# Substitutions in a nanobody modelled against NUDT18

The target was zebrafish 8-oxo-dGDP phosphatase NUDT18.

Target sequence: MDSQSSILEENLEKILRGEGLEFDSVAEQVDPVTLRKNVCYIVGAVIFNSKEEVLMVQEAKRECYGRWYLPAGRMEECESILEALQREVREEAGIDCQPITLLLVQEQGPRWVRFIFLAEETGGSLKTTAEADDESLQAHWWDRKSPLPLRAHDILSLIDAGLKYRRNPWFPVTQPVDFPCHVVCQRLFLTFISSRADADDRLWLLMSNNNTSHHPRLPIVVSFRTYISKAVSKLIEDCMPSSYISVHIRGILGVQHNGRIPGKTDGICFNTLVLLENTEEGAEIGSPPSLETDCYRWQEVTNQGLKAKIIERIKDGSVLPFQSL

Starting nanobody, numbered sequentially along the chain: QVQLQESGGGLVQAGGSLRLSCTTSGFTFSYYAMSWFRQAPGEEREFVGAISGSGGRTDYADSVKGRFTISRDNAKNTFYLQMNSLKTEDTAVYYCAKDIFGYSYPLTEEYFDYWGQGTQVTVSS

The predicted pose of the binder on its target:
Amino acid sequence: MDSQSSILEENLEKILRGEGLEFDSVAEQVDPVTLRKNVCYIVGAVIFNSKEEVLMVQEAKRECYGRWYLPAGRMEECESILEALQREVREEAGIDCQPITLLLVQEQGPRWVRFIFLAEETGGSLKTTAEADDESLQAHWWDRKSPLPLRAHDILSLIDAGLKYRRNPWFPVTQPVDFPCHVVCQRLFLTFISSRADADDRLWLLMSNNNTSHHPRLPIVVSFRTYISKAVSKLIEDCMPSSYISVHIRGILGVQHNGRIPGKTDGICFNTLVLLENTEEGAEIGSPPSLETDCYRWQEVTNQGLKAKIIERIKDGSVLPFQSL
Amino acid sequence: QVQLQESGGGLVQAGGSLRLSCTTSGFTFSYYAMSWFRQAPGEEREFVGAISGSGGRTDYADSVKGRFTISRDNAKNTFYLQMNSLKTEDTAVYYCAKDIFGYSYPLTEEYFDYWGQGTQVTVSS
């Protein structure tokens, strides 16, 4: 077995499990992002009790005074995403929690990202009206049926997703992992599948042609001006004759963030699963698209176990959802 | 081009059974979750159930759980809705839909890029 192939396969397995890899430098000079200056990260929690009632907080802010919402708020400097979640739940609801998994990542370009978690209560006591402050008026367990004046109805689908994940998870536990990153970017698990009716599928991954490493690496795309999801399309347009190729962002395999050094480690790396499909009618699919650059190459996945895992993730849709708002 | 075509609708008495089919073309069927929705007259379209690309994961609306079963045959590019113990409130136009992202759990209608034209199911008392 080639030692470089074994290292690559081990790294691919880590990413599939939601673990991280050390973040390599991006190829171009890109200024670091800075939390609360040019990026804003939001955390929100879905927490159920033993009766499957959901934790809700009553808003204290003038604009939505007395309305109810999930525990949620902005990340602050020098904290991890998980620390921000635990802080917000404690401040707004009086509850200690243990995050279980991300349920959804939402984005409005590189400057605004929201992380929704399924979490479990581990301690604390519900905030009462006697403890009302600027963070919230009180917290209650909601049966999801009784009338409750909501701040906004966007949370209803999130609560439902949390309930159903708890009963029958459809993707592996995925939590942010502690790796520094200076930009908002995606590491691409970018797949092309060649399918034939009477043969096994063949699977290809797009790899970087970077000679600074003794093993192949997955491409990284940085988000500058558009929705984070659009950066993938830009790479495709730059690298391939793209008029006959559909780009499908399937979801996220993992999230890397550290946050410890303001203005230097405030970035996020999403490990993103992407599927390319040939849209040309009637064409037989044999090989991945030609590349119009030498910055990348196609690598066939020949390890049958690894190929099966990747194709199963695609077929089962077993990825963390990623939504552009 | 992506096409979805429902069939199998009709008139059935309460307590009866009916099986809907959705035949697909124009995409690699096994890589996408598929869903059934329904719309009664004067109401918004509502989720009925979903099935993963492999067929290994299913999900159902509470109103149909235990009565309806979704399955798929990836060799025939077709998926099905078996409806048992039908009630008059199941009367609706039933639509099949393709998930944009391949998720086995659809969050809202906005996660579906292609829809069939619908098939009428009428449950009489």
């Amino acid at each position: 077995m080639d030692s470089q192939s074994s290292i690559l396969e081990e790294n691919l397995e880590k990413i599939l499990r939601g673990e991280g890899l050390e973040f390599d430098s991006v190829a171009e000079q890109v200024d670091p992002v800075t939390l609360r200056k040019n990026v804003c990260y939001i955390v929100g929690a879905v927490i159920f009790n033993s009766k499957e009632e959901v934790l809700m907080v009553q808003e204290a802010k003038r604009e939505c005074y007395g309305r109810w919402y999930l525990p949620a708020g902005r990340m602050e400097e020098c904290e991890s995403i998980l620390e921000a979640l635990q802080r917000e739940v404690r401040e707004e609801a009086g509850i200690d929690c243990q995050p279980i998994t991300l349920l959804l990542v939402q984005e409005q370009g590189p400057r605004w990202v929201r992380f929704i978690f399924l979490a479990e209560e581990t301690g604390g006591s519900l905030k009462t009206t006697a403890e009302a402050d600027d963070e919230s008026l009180q917290a209650h367990w909601w049966d999801r049926k009784s009338p409750l004046p909501l701040r906004a109805h966007d949370i209803l689908s999130l609560i439902d997703a949390g309930l159903k994940y708890r009963r029958n998870p459809w993707f592996p536990v995925t939590q942010p992992v502690d790796f520094p990153c200076h930009v908002v970017c995606q590491r691409l698990f970018l797949t092309f599948i060649s399918s034939r009716a009477d043969a096994d599928d063949r699977l290809w991954l797009l790899m970087s042609n970077n000679n600074t490493s003794h093993h192949p690496r997955l491409p990284i795309v940085v988000s500058f001006r558009t929705y984070i999801s659009k950066a993938v399309s830009k790479l495709i347009e730059d690298c391939m004759p793209s008029s006959y190729i559909s780009v499908h962002i399937r979801g996220i395999l993992g999230v890397q963030h550290n946050g410890r050094i303001p203005g230097k480690t405030d970035g996020i790396c999403f490990n993103t699963l992407v599927l390319l499909e040939n849209t040309e009618e009637g064409a037989e699919i044999g090989s991945p698209p030609s590349l119009e650059t030498d910055c990348y190459r196609w690598q066939e996945v020949t390890n049958q176990g690894l190929k099966a895992k990747i194709i199963e993730r695609i077929k089962d849709g077993s990825v963390l959802p990623f939504q552009s708002l | 081009q992506v096409q979805l075509q429902e069939s199998g609708g009709g008139l059935v008495q309460a307590g009866g059974s009916l099986r809907l089919s959705c035949t697909t073309s124009g995409f690699t069927f096994s890589y996408y979750a598929m869903s059934w929705f329904r719309q009664a007259p004067g109401e918004e379209r509502e989720f009925v159930g979903a099935i993963s690309g492999s067929g290994g994961r299913t999900d159902y609306a509470d109103s149909v759980k235990g009565r309806f079963t979704i399955s798929r045959d990836n060799a025939k590019n077709t998926f099905y809705l078996q409806m048992n113990s039908l009630k008059t409130e199941d009367t609706a136009v039933y639509y099949c839909a393709k998930d944009i992202f391949g998720y086995s759990y659809p969050l809202t209608e906005e996660y579906f890029d292609y829809w069939g034209q619908g098939t009428q199911v009428t449950v009489s008392s």

None of these binders was made or assayed, so all structures and binding effects are predictions.

## R57M/Y105V/Y111L

The first candidate, R57M/Y105V/Y111L, was strongly disfavored by the calculation relative to the starting reference. Originally, Arg57 in CDR2 hydrogen-bonded to the target's Pro169 backbone and rested against Trp170. In CDR3, Tyr105 lay against target Ala161, Lys164 and Trp170, while Tyr111 hydrogen-bonded to target Gln323. The candidate could not be placed reliably, perhaps because the replacements lacked those polar groups and aromatic surfaces. No single substitution could be blamed.

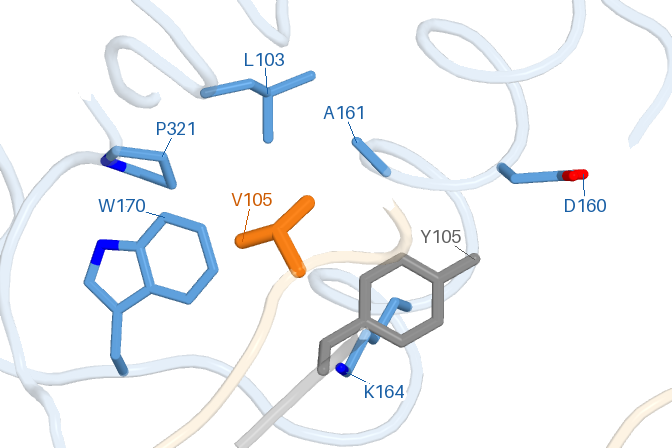
Y105V is shown with the old side chain in gray, the new in orange, and target residues including Ala161, Lys164 and Trp170 in blue. Only one of the repeated predictions is pictured each time, with dashes for its possible hydrogen bonds; only those that persist from model to model count as bonds in the text.

## D59Y/P106G

Predicted binding was reduced by D59Y/P106G, so the reference stayed. Asp59 in CDR2 had formed a salt bridge with target Lys164. Tyrosine still touched the lysine but could not pair with its charge, a plausible cost. Position 106 in CDR3 had no consistent target contact as proline or glycine.

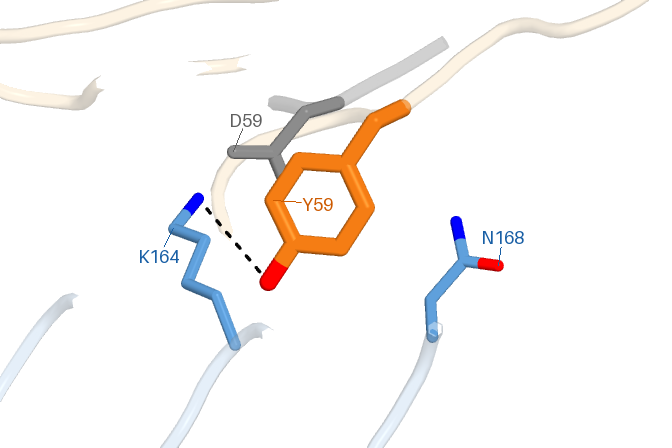
D59Y is shown with target Lys164 and Asn168.

## P106G/L107F

The CDR3 pair P106G/L107F left predicted binding essentially unchanged and was not adopted. The binder's Leu107 had grazed target Ser157 and Ala161, whereas its new Gly106 and Phe107 brushed target Lys164. Exchanging one marginal contact for another apparently mattered little.

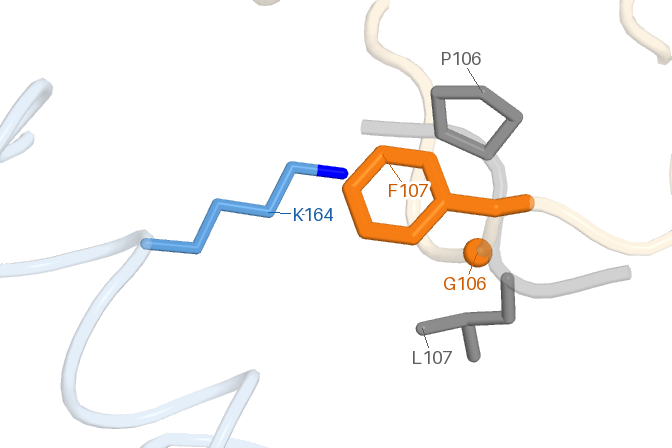
P106G/L107F is shown near target Lys164, with the old binder overlaid on the new pose.

## G56R/P106G/L107F

The calculation favored G56R/P106G/L107F, which became the reference. Gly56 in CDR2 had no stable partner, but arginine formed salt bridges with Glu312 and Asp316 on a target helix. The binder's Phe107 also settled against target Lys164. Since the other two substitutions had been neutral together, the gain pointed to Arg56, whose long, positive side chain suited this acidic patch.

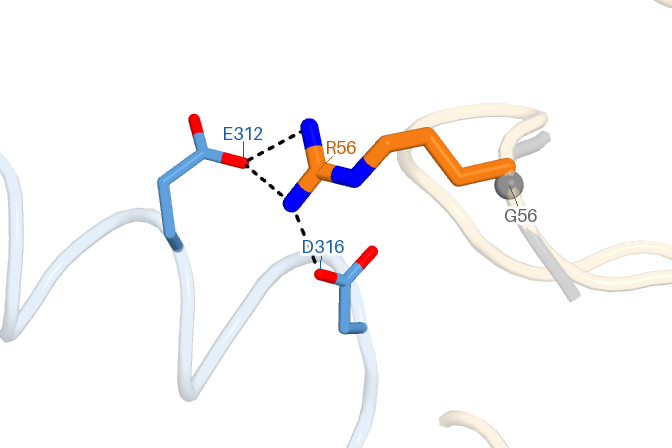
G56R is shown with target Glu312 and Asp316.

## F101D/G102T/G106Q

F101D/G102T/G106Q, all in CDR3, was predicted to be very harmful and was dropped. Binder positions 101 and 106 made only glancing contacts before and after, while Thr102 gained hydrogen bonding to target Arg250 and contact with His248. However, the pose moved. The binder's Tyr31 lost its packing with target Ile314 and Lys315, and its Gly53 lost a backbone hydrogen bond to that lysine. These losses may have outweighed the new contacts.

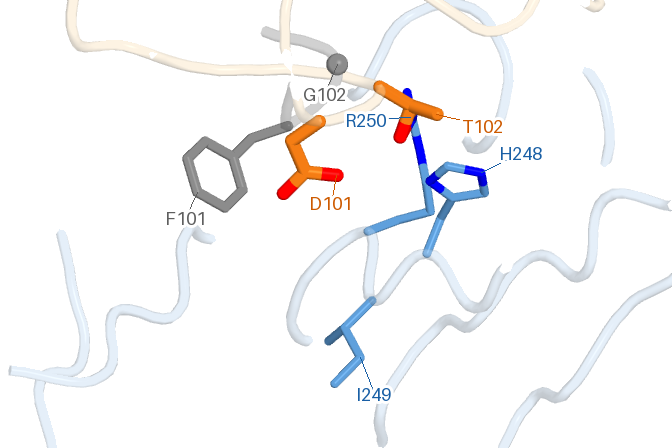
F101D/G102T is shown with target His248, Ile249 and Arg250, with the old binder overlaid on the new pose.

## D59Y

On its own, D59Y greatly reduced predicted binding, and the reference was kept. Here the binder's Asp59 only skimmed target Lys164, and tyrosine made fuller contact, so a broken salt bridge could not explain the result. Elsewhere, binder Tyr103 lost its packing with target Trp170. That loss, or the removal of negative charge near the lysine, may have contributed.

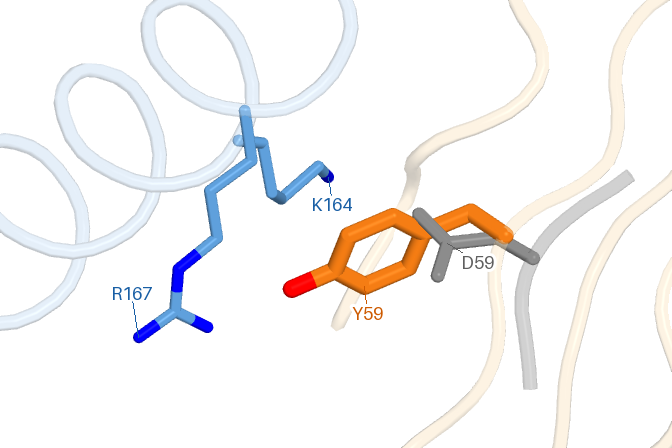
D59Y is shown with target Lys164 and Arg167.

## D59Y/F107L

Predicted binding was probably reduced by D59Y/F107L, which was not carried forward. The binder's Tyr59 again lay against target Lys164, while its restored Leu107 contacted target Asp160 instead of that lysine. Binder Asp62 gained a salt bridge with target Arg167. The leucine may have softened the penalty of Tyr59, although this outcome was uncertain.

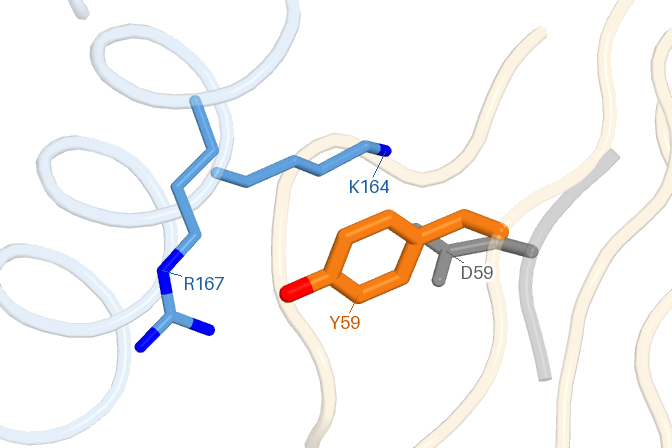
This candidate's D59Y is shown beside target Lys164 and Arg167.

## T28K/F107L/T108K

T28K/F107L/T108K improved predicted binding and became the reference. In CDR1, Lys28 traded threonine's hydrogen bond to target Glu277 for light contact with Ile193, Ser195 and Glu277. In CDR3, position 108 remained without a regular partner, and Leu107 gave up phenylalanine's contact with target Lys164. Binder Asp59 regained its salt bridge to that lysine, possibly because the ring had gone, but the contacts did not establish which substitution helped.

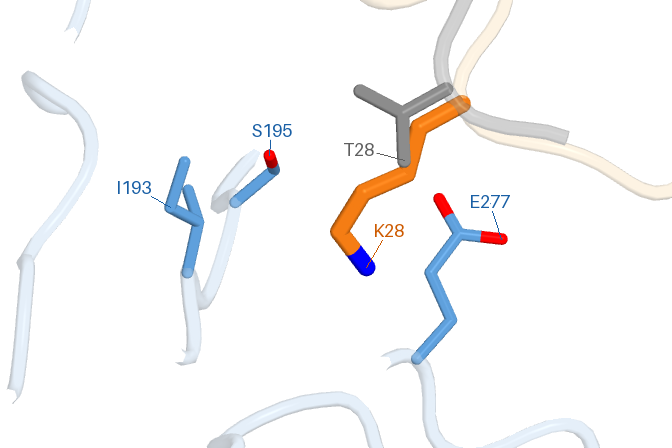
T28K is shown with target Ile193, Ser195 and Glu277.

## S30K/K108T

The calculation disfavored S30K/K108T, leaving the reference in place. Ser30 in CDR1 had lightly touched target Lys315. Lysine there formed a salt bridge with target Asp201 but also brought positive charge close to Lys315, and repulsion may have offset the attraction. The binder's Thr108 only grazed target Ser157, and its Phe101 lost a backbone hydrogen bond to target Arg250.

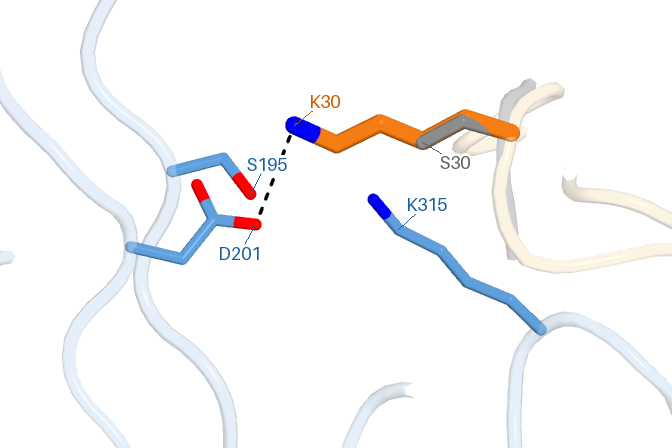
S30K is shown with target Ser195, Asp201 and Lys315.

## G102D

Predicted binding fell sharply with G102D, which was discarded. Gly102 in CDR3 had made faint contact with target Arg250 and Gly317. Aspartate pressed against Gly317 and hydrogen-bonded to target Trp170, but neighboring binder Phe101 lost its backbone bond to Arg250. Both candidates that replaced Gly102 fared badly, suggesting that the loop depended on glycine's small size or backbone freedom.

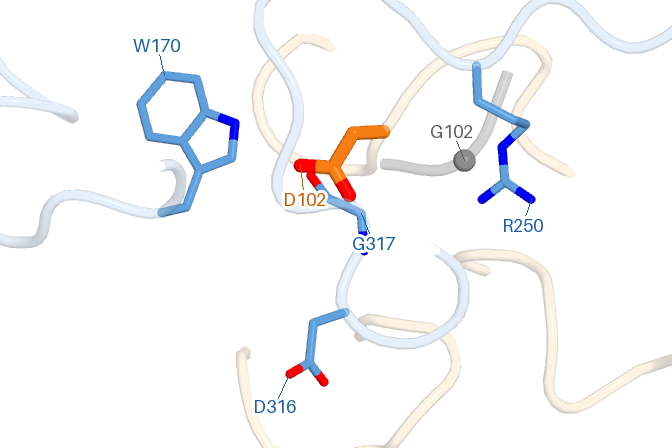
G102D is shown with target Trp170, Arg250, Asp316 and Gly317.

## K98R/G106P

K98R/G106P was predicted to be helpful and became the reference. At the base of CDR3, Lys98 had only brushed target His248, whereas arginine formed a salt bridge with Glu277 on a target strand. The binder's restored Pro106 nestled against target Leu104 and Gln323, where glycine had made no lasting contact, and may have stiffened the loop. Either substitution could have supplied the gain, which came despite losing the backbone bond from binder Phe101 to target Arg250.

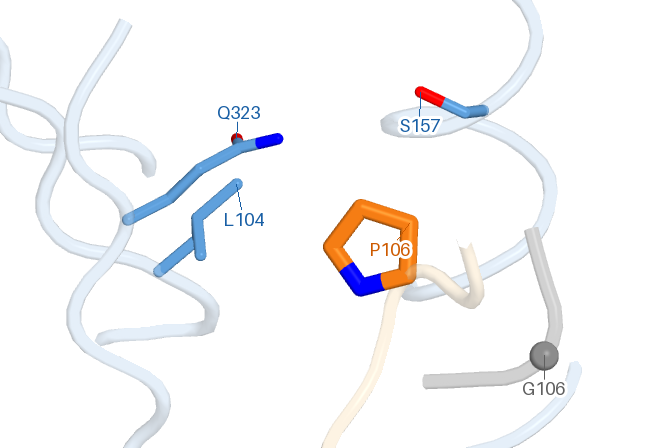
G106P is shown with target Leu104, Ser157 and Gln323, with the old binder overlaid on the new pose.

## S54Q

S54Q was predicted to be harmless but offered no gain, so it was not kept. Like serine, glutamine at this CDR2 position contacted target Lys315 and shared a backbone hydrogen bond with it. Serine's bond to target Asp316 disappeared, suggesting that it was dispensable or offset by changes elsewhere.

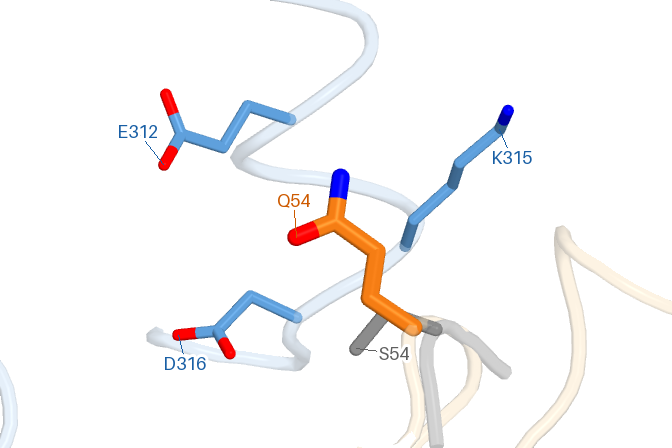
S54Q is shown with target Glu312, Lys315 and Asp316.

## Y31W/S54W/F101Q

The calculation strongly disfavored Y31W/S54W/F101Q, and the reference stood. In CDR1, Trp31 retained most of tyrosine's contacts. In CDR2, Trp54 added contact with target Ile311 and Glu312 but lost the bond to Asp316. In CDR3, Gln101 exchanged hydrophobic contact with target Ile249 for a hydrogen bond to the Phe322 backbone. Binder Ser30, Tyr32 and Arg57 also lost interactions, so the larger rings may have disturbed the fit, though no individual cause was isolated.

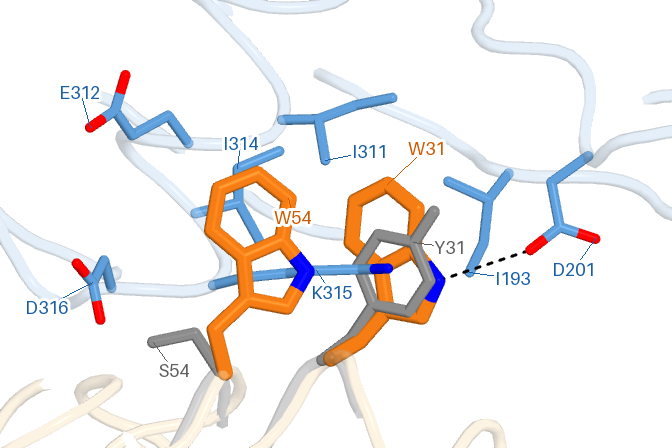
Y31W/S54W is shown with target residues including Ile193, Asp201, Ile311, Glu312 and Lys315.

## K108T/E109D

With K108T/E109D, predicted binding was about unchanged, and the reference was retained. Lys108 in CDR3 had scarcely reached target Gln323, and binder Glu109 and both replacements had no persistent contacts. Their peripheral location probably explained the tolerance.

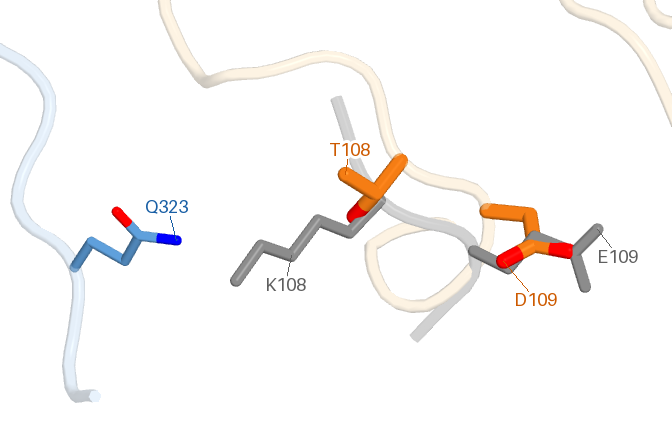
K108T/E109D is shown with target Gln323.

## The final design and what the predictions favor

The best design came from the K98R/G106P candidate and differed from the start by T28K/G56R/K98R/T108K, with Pro106 and Leu107 restored. Its predicted binding was greatly improved over the start, and its interface was modelled with confidence.

Final sequence: QVQLQESGGGLVQAGGSLRLSCTTSGFKFSYYAMSWFRQAPGEEREFVGAISGSGRRTDYADSVKGRFTISRDNAKNTFYLQMNSLKTEDTAVYYCARDIFGYSYPLKEEYFDYWGQGTQVTVSS

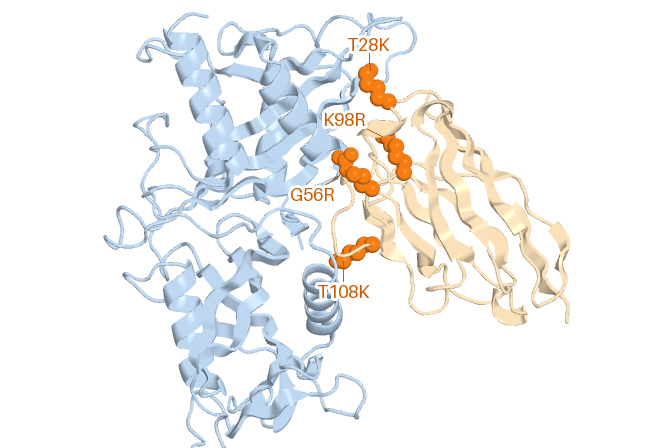
The final complex is shown with the target in pale blue, the binder in pale orange, and side chains differing from the start as orange spheres.

The predictions favor charges matched to their surroundings. The clearest case is binder Arg56 facing target Glu312 and Asp316. They also favor keeping Asp59 near target Lys164, and combining Arg98, opposite target Glu277, with Pro106 against target Leu104 and Gln323.

Aromatic binder residues carry much of the remaining modelled interface: Tyr31 among target Ile193, Ile311 and Ile314, Tyr32 at target His248 and Glu277, Phe101 at target Ile249, and Tyr103 and Tyr105 at target Trp170. The binder's Arg57, Tyr111 and backbone at 53 and 54 add hydrogen bonds.

Modest polar substitutions appear tolerated at binder positions 54, 108 and 109. The predictions argue against tyrosine at 59, replacing Gly102 and, less certainly, lysine at 30 beside target Lys315. They also disfavor replacing several established contact residues at once, even when new contacts appear.